# Designing a minibinder against a bacterial stress-response A/B barrel protein

The target was a bacterial stress-response A/B barrel domain-containing protein.

Target sequence: MTWTWQRPNLSGRIRFMNNTNQEDRKMIRHIFIGTFKEDISDEIKQKELADMKAMKDRIPGIVNQEVGFSTGWVGLQNQIVMTVDFQSKADFDAYMKHPYHAEYINQTGIDYFDTSSFVAAQFEY

Starting minibinder: MKKIKEKVKEKEKKKLYKKVKKLLKKLGKKTGNKNSAKVVLYIFSFASPSVLYKLYKKLKKELQ

In silico complex, binder last:
Amino acid sequence: MTWTWQRPNLSGRIRFMNNTNQEDRKMIRHIFIGTFKEDISDEIKQKELADMKAMKDRIPGIVNQEVGFSTGWVGLQNQIVMTVDFQSKADFDAYMKHPYHAEYINQTGIDYFDTSSFVAAQFEY
Amino acid sequence: MKKIKEKVKEKEKKKLYKKVKKLLKKLGKKTGNKNSAKVVLYIFSFASPSVLYKLYKKLKKELQ
Repeated sequence: MTWTWQRPNLSGRIRFMNNTNQEDRKMIRHIFIGTFKEDISDEIKQKELADMKAMKDRIPGIVNQEVGFSTGWVGLQNQIVMTVDFQSKADFDAYMKHPYHAEYINQTGIDYFDTSSFVAAQFEY
Repeated sequence: MKKIKEKVKEKEKKKLYKKVKKLLKKLGKKTGNKNSAKVVLYIFSFASPSVLYKLYKKLKKELQ
């Protein structure tokens, strides 16, 4: 016997259940962590933070963005940590291809970060 | 728009990307950070040839 009712969760998402036509739309969160090179000044670090914050205004499809310096409570202090949210994988792919990211931000990435330190992951929520 | 010039640029980018991939593989082995090498390779697959060349030069320096 198939279950036919649904209850919206508190986040406003409808959970998809077996044998029902209910769908659960998941958002995508991209996480990036980069460690600065040893010789990068605080002025340059602040400029990089501002340039990364500008992605929300320059790149379409960003639902939400948070970016900041690591606090150092656990782990390293010399890092930028960023989250970027999208409604779809296609919007994530377009973000990666957008010239502001692919040209400008990738270039500052080479200049200011230890690229062997890059960590990135994506999850659905 | 010159089709031949664009095909040459794309061919040259593919060659450069293969060189970058080899260097990232070496660096990941040397440092133990193979996952970061894969992340870098993916991110820079969308870069122009000039940005990719900049990465190539950086990696050559790091492996000297």

All structures and binding outcomes here were predicted by computation, and none was measured in an experiment.

## Contacts around target K37 and the T115–A120 segment

Under L27Q and K58Q, the first candidate's interface with the target was predicted to become stronger. Binder K58, in helix 3, had placed its positive charge near target K37. Neutral Q58 hydrogen-bonded to that lysine and still rested against target I110. It gave up a hydrogen bond to target T115, but Q27 in binder helix 1 supplied one. Relief of charge repulsion was a plausible benefit, although neither mutation was tested alone. This candidate became the parent, the design on which further mutations were made.

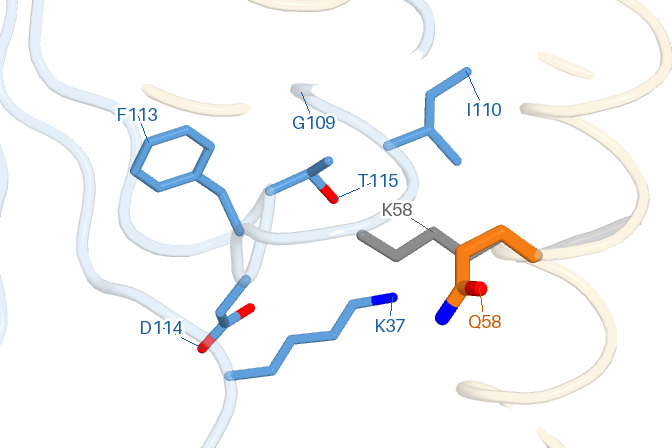
K58Q near target K37, I110 and T115, with the old side chain gray, the new one orange and target residues blue. The close-ups each come from a single predicted structure, whose polar contacts are dashed; the description keeps to bonds found in a majority of the models.

Within the binder, the V39I change increased predicted affinity for the target. In helix 2, valine had touched only target A120, whereas isoleucine, one carbon larger, also reached F118 and V119. Nearby, binder S36 gained hydrogen bonds to the backbone of target T115 and S117, suggesting that fuller packing seated the helix better. V39I was carried forward into the parent.

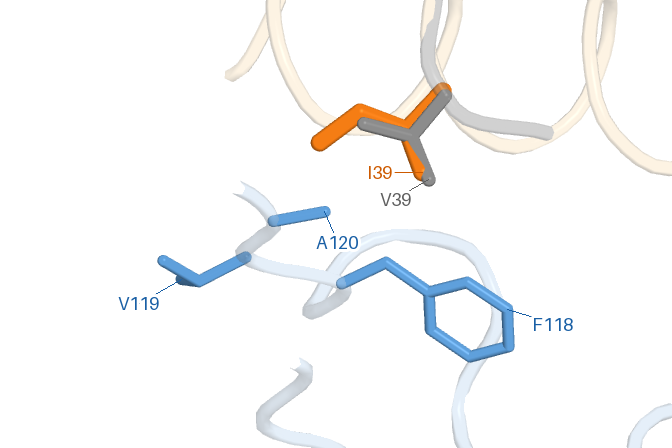
V39I beside target F118, V119 and A120.

## Binder helix 2 and the loop beyond it

In the I43F and F46Y variant, modelled recognition of the target was about the same as the parent's. Binder I43 had contacted target F118, and the phenylalanine added F32, M96 and H101, plus a backbone hydrogen bond to target N106. Binder Y46 lay against target M96 and K97, just as F46 had. Binder S36 lost its hold on target S117, which may have offset the added packing. Neither mutation was kept.

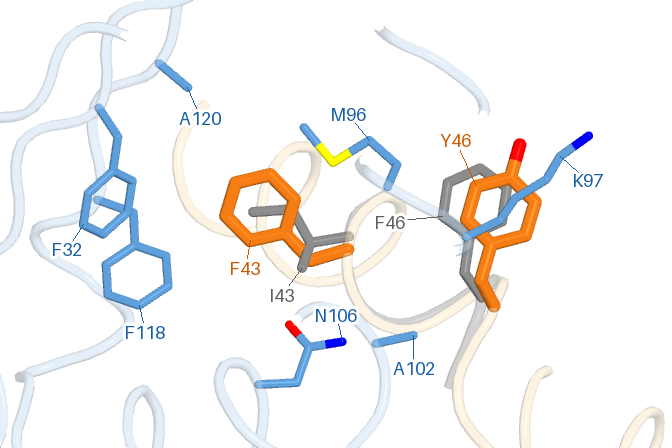
I43F and F46Y among target F32, M96, K97, N106 and F118.

The F46Y and A47S variant's predicted affinity was roughly maintained. Binder position 46 again kept its partners. In the following loop, A47 had only grazed the target, while the serine hydrogen-bonded to target N106 and the backbone of A102. Binder S36, however, lost its bonds to target T115 and S117, so polar contacts seemed to have been traded between sites. The parent stayed unchanged.

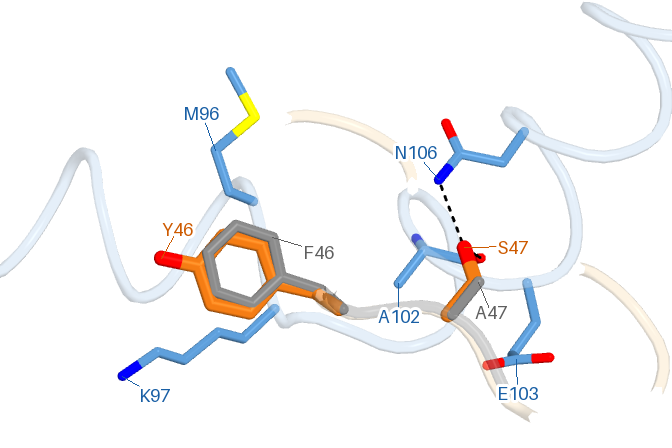
F46Y and A47S with target M96, K97, A102, E103 and N106.

Carrying V20I and I43F, the binder formed a modelled interaction that approximately matched the parent's. Position 20, in binder helix 1, made no lasting target contact with either side chain. Binder F43 again reached past target F118 to F32 and M96, and binder S36 again lost bonds. A larger contact patch thus brought no clear gain, and the candidate was set aside.

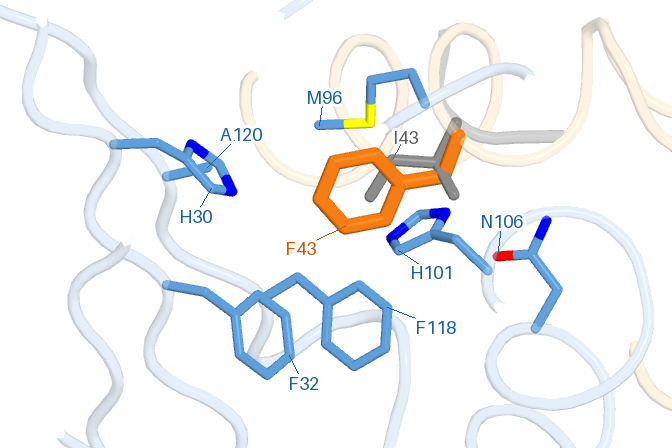
I43F facing target F32, M96, N106 and F118.

## Contacts along target E103 to F118

Under V51R and Q58Y, both in helix 3, the interface was predicted to become much weaker. Binder V51 had nestled against target E103 and Q107, and the arginine added a salt bridge and a hydrogen bond with E103. Binder Y58 touched target K37 but lacked glutamine's hydrogen bond, and binder Q27 and S36 both lost bonds to target T115. The bulkier pair may have shifted the binder, though their effects could not be separated. Both were discarded.

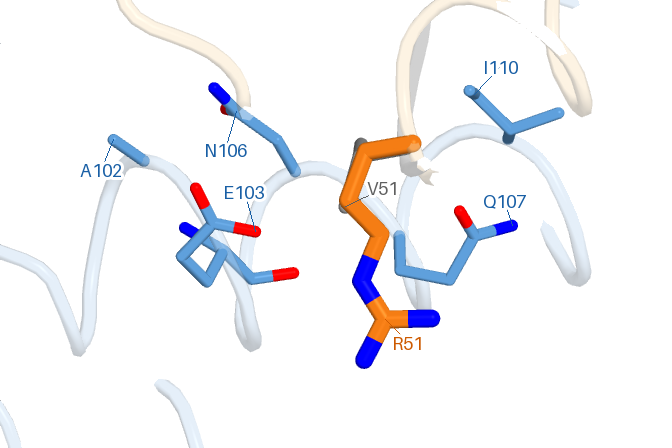
V51R near target E103, N106 and Q107.

Within the binder, the V40A change decreased computed affinity. This helix 2 valine had spanned target T115 and F118, but alanine reached only F118, and binder S36 lost bonds to the neighbouring target backbone. Valine's branched side chain probably filled space that a methyl group could not, and V40 was retained.

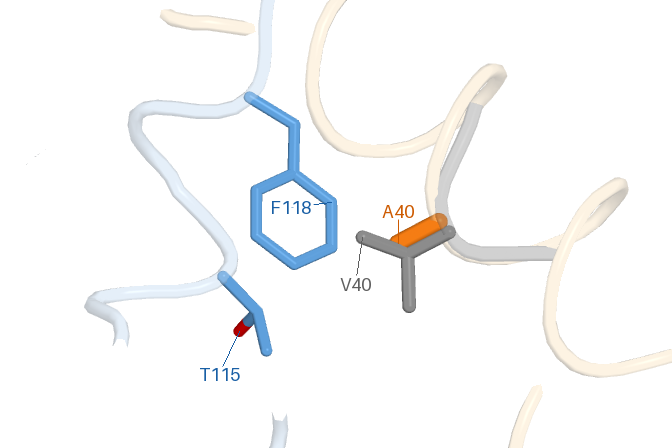
V40A beside target T115 and F118.

In the N33F and F44L variant, predicted recognition was far poorer. In the parent, loop residue N33 had hydrogen-bonded to the backbone of target S116, and F44 in helix 2 had pressed against target N106 and I110. The candidate could not be placed reliably on the target, so there were no new contacts to interpret. The pair, which removed both a polar group and an aromatic contact, was dropped.

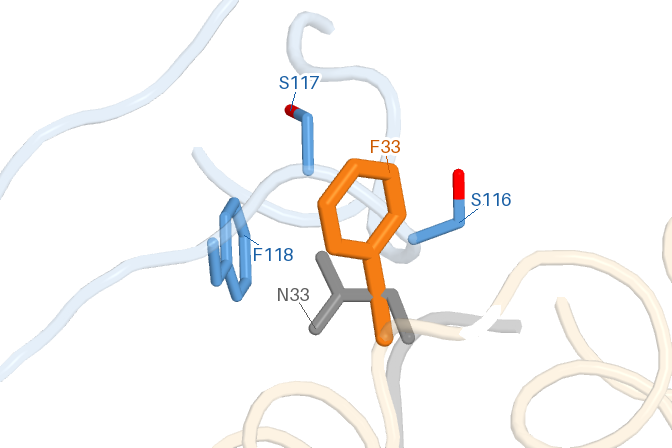
The N33F site with target S116, S117 and F118.

The Q27L and Q58K variant's predicted affinity decreased. These reversions put binder K58 back beside the like charge of target K37 and left binder L27 without a steady partner. Although K58 regained its bond to target T115, the result supported the value of the glutamine pair with I39 present too. Both glutamines stayed.

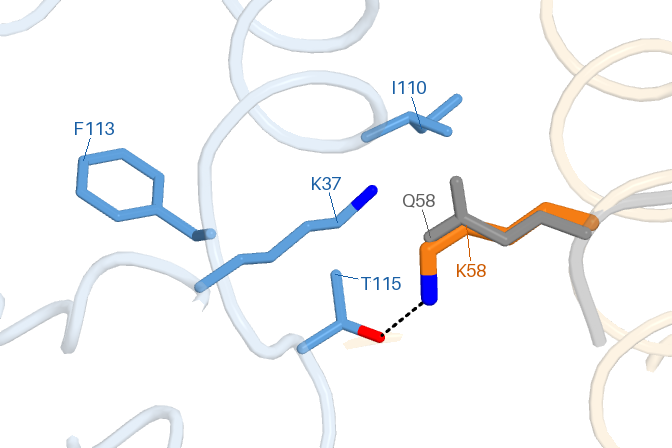
Q58K near target K37, I110 and T115.

## Side chains across the binding face

Carrying I39Y and V51F, the binder formed a weaker modelled interaction than the parent did. Binder Y39 reached target F32 and M96 but let go of V119, while binder F51 exchanged target E103 for N106 and I110. Binder S36 also lost its bond to target S116. The rings may have been too large to preserve the original fit, and neither was adopted.

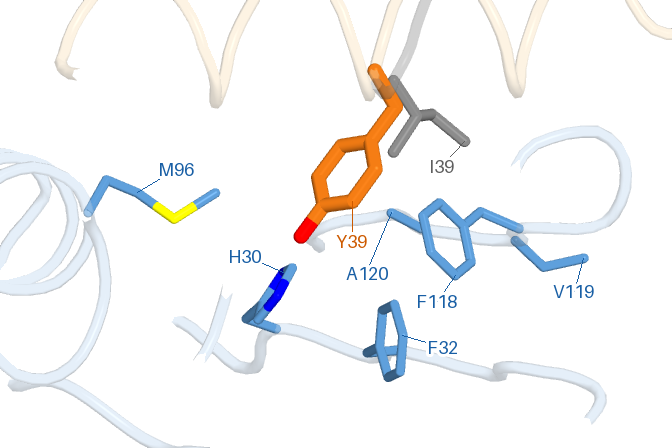
I39Y among target F32, M96, F118, V119 and A120.

Under F46Y and Q58M, the interface was expected to become weaker. Binder Y46 kept the contacts with target M96 and K97. Methionine at binder position 58 still touched target I110 but lost the hydrogen bond to K37. Because F46Y had appeared in two roughly neutral candidates, loss of the glutamine amide was the likelier cause, though it was not isolated. The parent was kept.

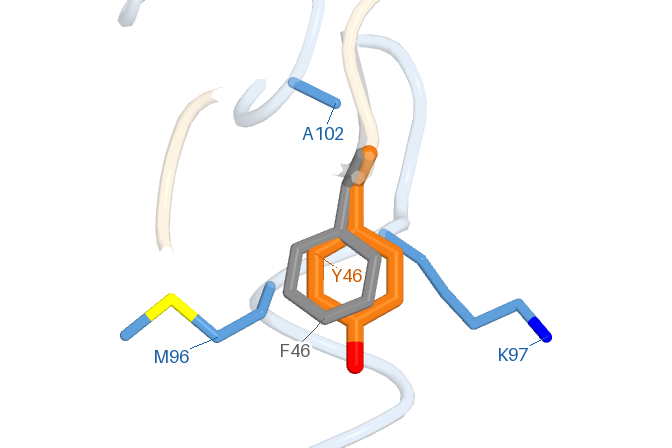
F46Y beside target M96, K97 and A102.

Within the binder, the N33S change lowered predicted affinity. Serine preserved the loop's hydrogen bond to the backbone of target S116 and added packing there, so its own contacts did not explain the decline. The cost may have been indirect, since binder S36 lost its bonds to target T115 and S117. N33 remained.

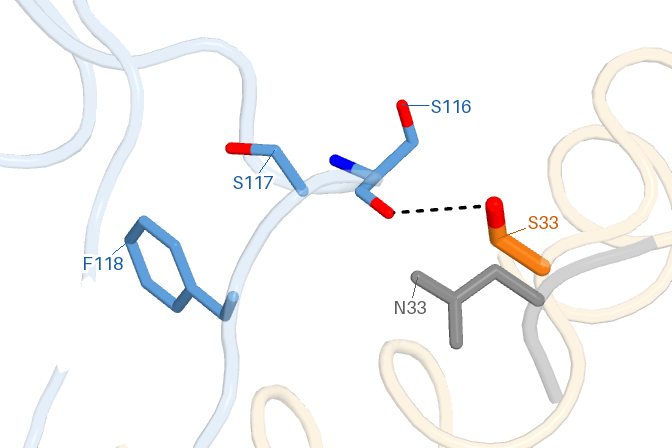
N33S next to target S116, S117 and F118.

In the I39V and S48N variant, computed recognition was much poorer. The shorter binder V39 no longer reached target V119. In the loop before helix 3, binder S48 had hydrogen-bonded to target E103 through both backbone and side chain, whereas asparagine merely leaned against it. Valine had already proved less favorable at position 39, and the missing loop bonds probably added to the loss. Neither mutation was kept.

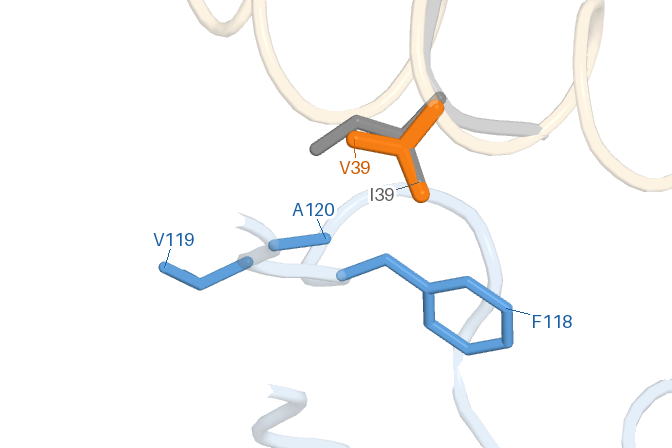
I39V beside target F118, V119 and A120.

The S48R variant's modelled affinity decreased. Arginine formed a salt bridge with target E103, but the hydrogen bonds made by binder S48 disappeared. A small serine can hold a carboxylate close to both its hydroxyl and its backbone, an arrangement that a long, flexible cation apparently could not replace. S48 stayed.

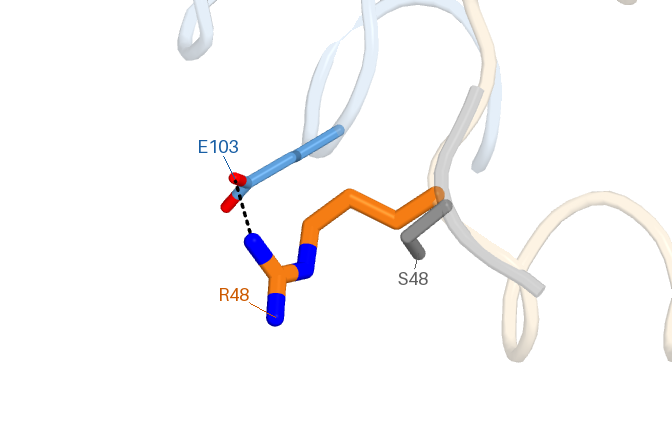
S48R with target E103.

Carrying Y42L, the binder formed an interaction predicted to be weaker than the parent's. The helix 2 tyrosine had lain against target M96, while leucine found no consistent partner. Binder I43 picked up contact with M96, but this seemingly did not make up for the reach of the aromatic ring. Y42 was retained.

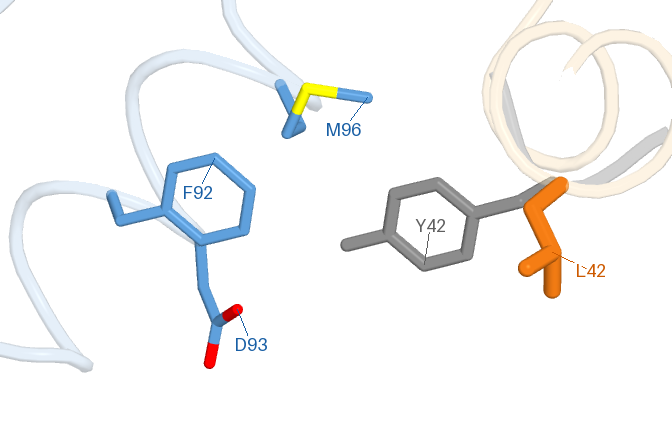
Y42L near target F92, D93 and M96.

## Binder helix 3 and its neighbours in helix 2

Under F44L and K54V, the modelled interface became much weaker. Binder F44 had covered target N106 and I110, but leucine only brushed I110. Binder K54 had touched target I110 and formed a salt bridge with D111, whereas valine contacted only target Q107. Both candidates containing F44L fared very poorly, which suggested that the ring mattered, but each carried a second mutation. This pair was discarded.

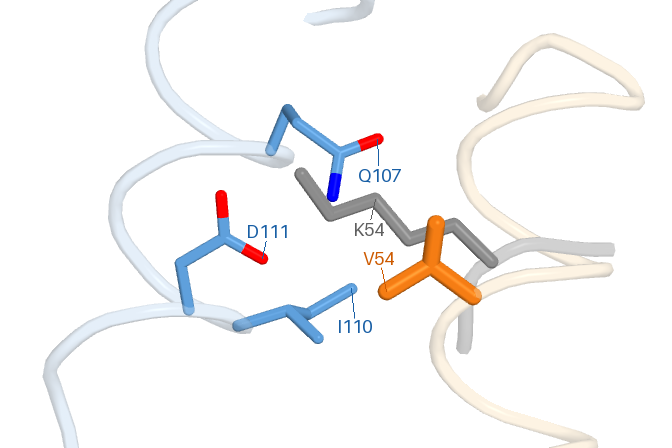
K54V with target Q107, I110 and D111.

Within the binder, the V51Y change sharply decreased predicted affinity. Tyrosine touched target E103 and Q107 as valine had, yet farther away binder S36 lost its bond to target S116 and binder I43 parted from target F118. The large ring may have displaced the binder, an inference consistent with the candidates containing arginine or phenylalanine here. V51 was kept.

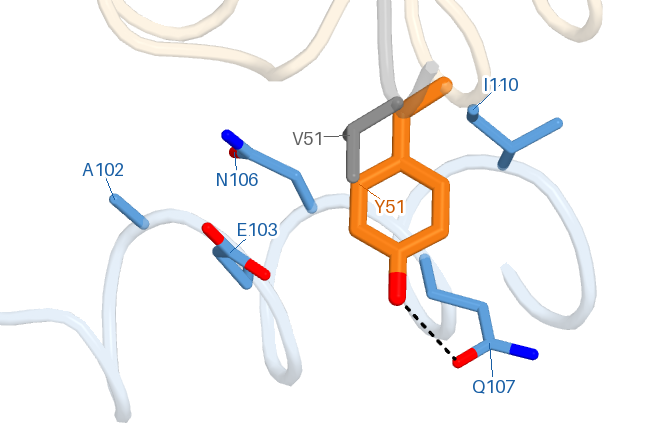
V51Y near target E103, N106, Q107 and I110.

In the I43L variant, predicted recognition was essentially intact. Leucine kept the contact with target F118, added M96 and made a backbone hydrogen bond to target N106, while binder S36 lost its bond to target S116. As with phenylalanine at this position, local gains appeared to be balanced by losses elsewhere. The parent was not replaced.

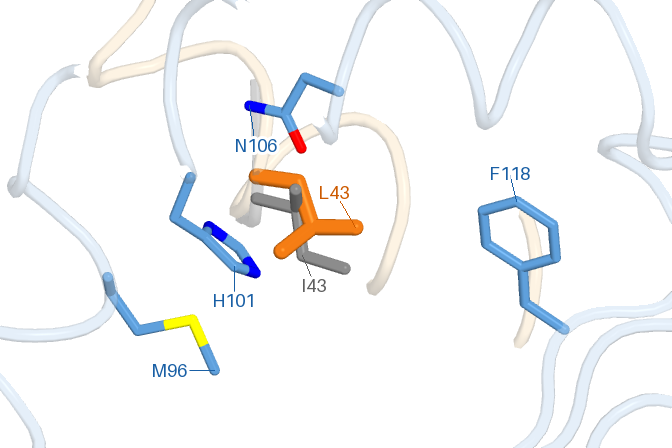
I43L among target M96, H101, N106 and F118.

The E62L variant's computed affinity decreased. Binder E62, near the end of helix 3, had only skimmed target T115, and leucine made no stable contact. So small a direct change explained little, but binder Q27, T31 and S36 all lost contacts with target T115–S117. The glutamate may have helped to position that part of the binder, and E62L was dropped.

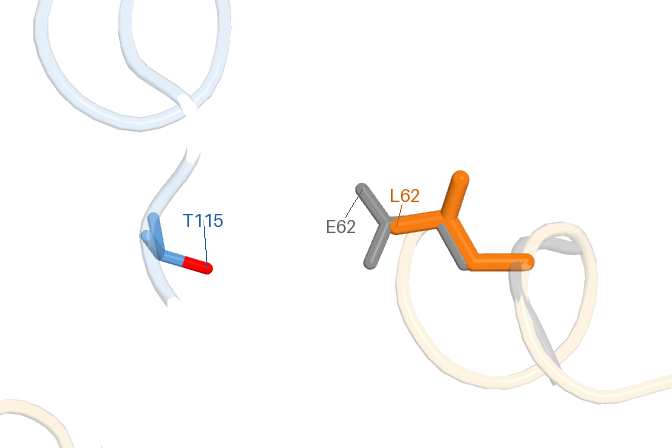
E62L near target T115.

## The interface as a whole

The best design by prediction was the second candidate, which combined L27Q, V39I and K58Q. Its interface was modelled with confidence and improved on that of the starting design.

Final sequence: MKKIKEKVKEKEKKKLYKKVKKLLKKQGKKTGNKNSAKIVLYIFSFASPSVLYKLYKQLKKELQ

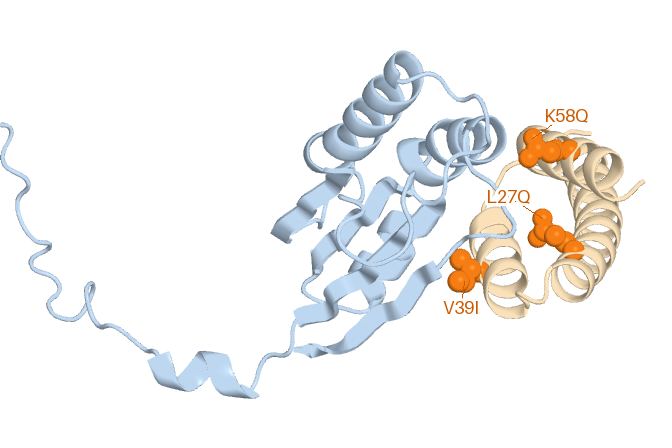
The final complex, with the target pale blue, the binder pale orange and the side chains changed by L27Q, V39I and K58Q as orange spheres.

The predictions favored a hydrophobic face on binder helix 2: isoleucine at 39 against target F118–A120, valine at 40 against target T115 and F118, tyrosine at 42 against target M96, and probably phenylalanine at 44 against target N106 and I110. Binder position 43 tolerated isoleucine, leucine or phenylalanine, and position 46 appeared to accept phenylalanine or tyrosine.

Around that face, they favored well-placed polar groups. Binder Q27, N33 and S36 engaged target T115–F118, a small serine at binder 48 held target E103, binder K54 paired with target D111, and a neutral glutamine at binder 58 suited target K37. Glutamate was preferred to leucine at binder 62.

The predictions argued against bulk at binder position 51, smaller side chains at 33, 39, 40 or 42, longer ones at 48, and probably a positive charge beside target K37. New contacts were generally of little value when they came at the expense of the hydrogen bonds around binder S36.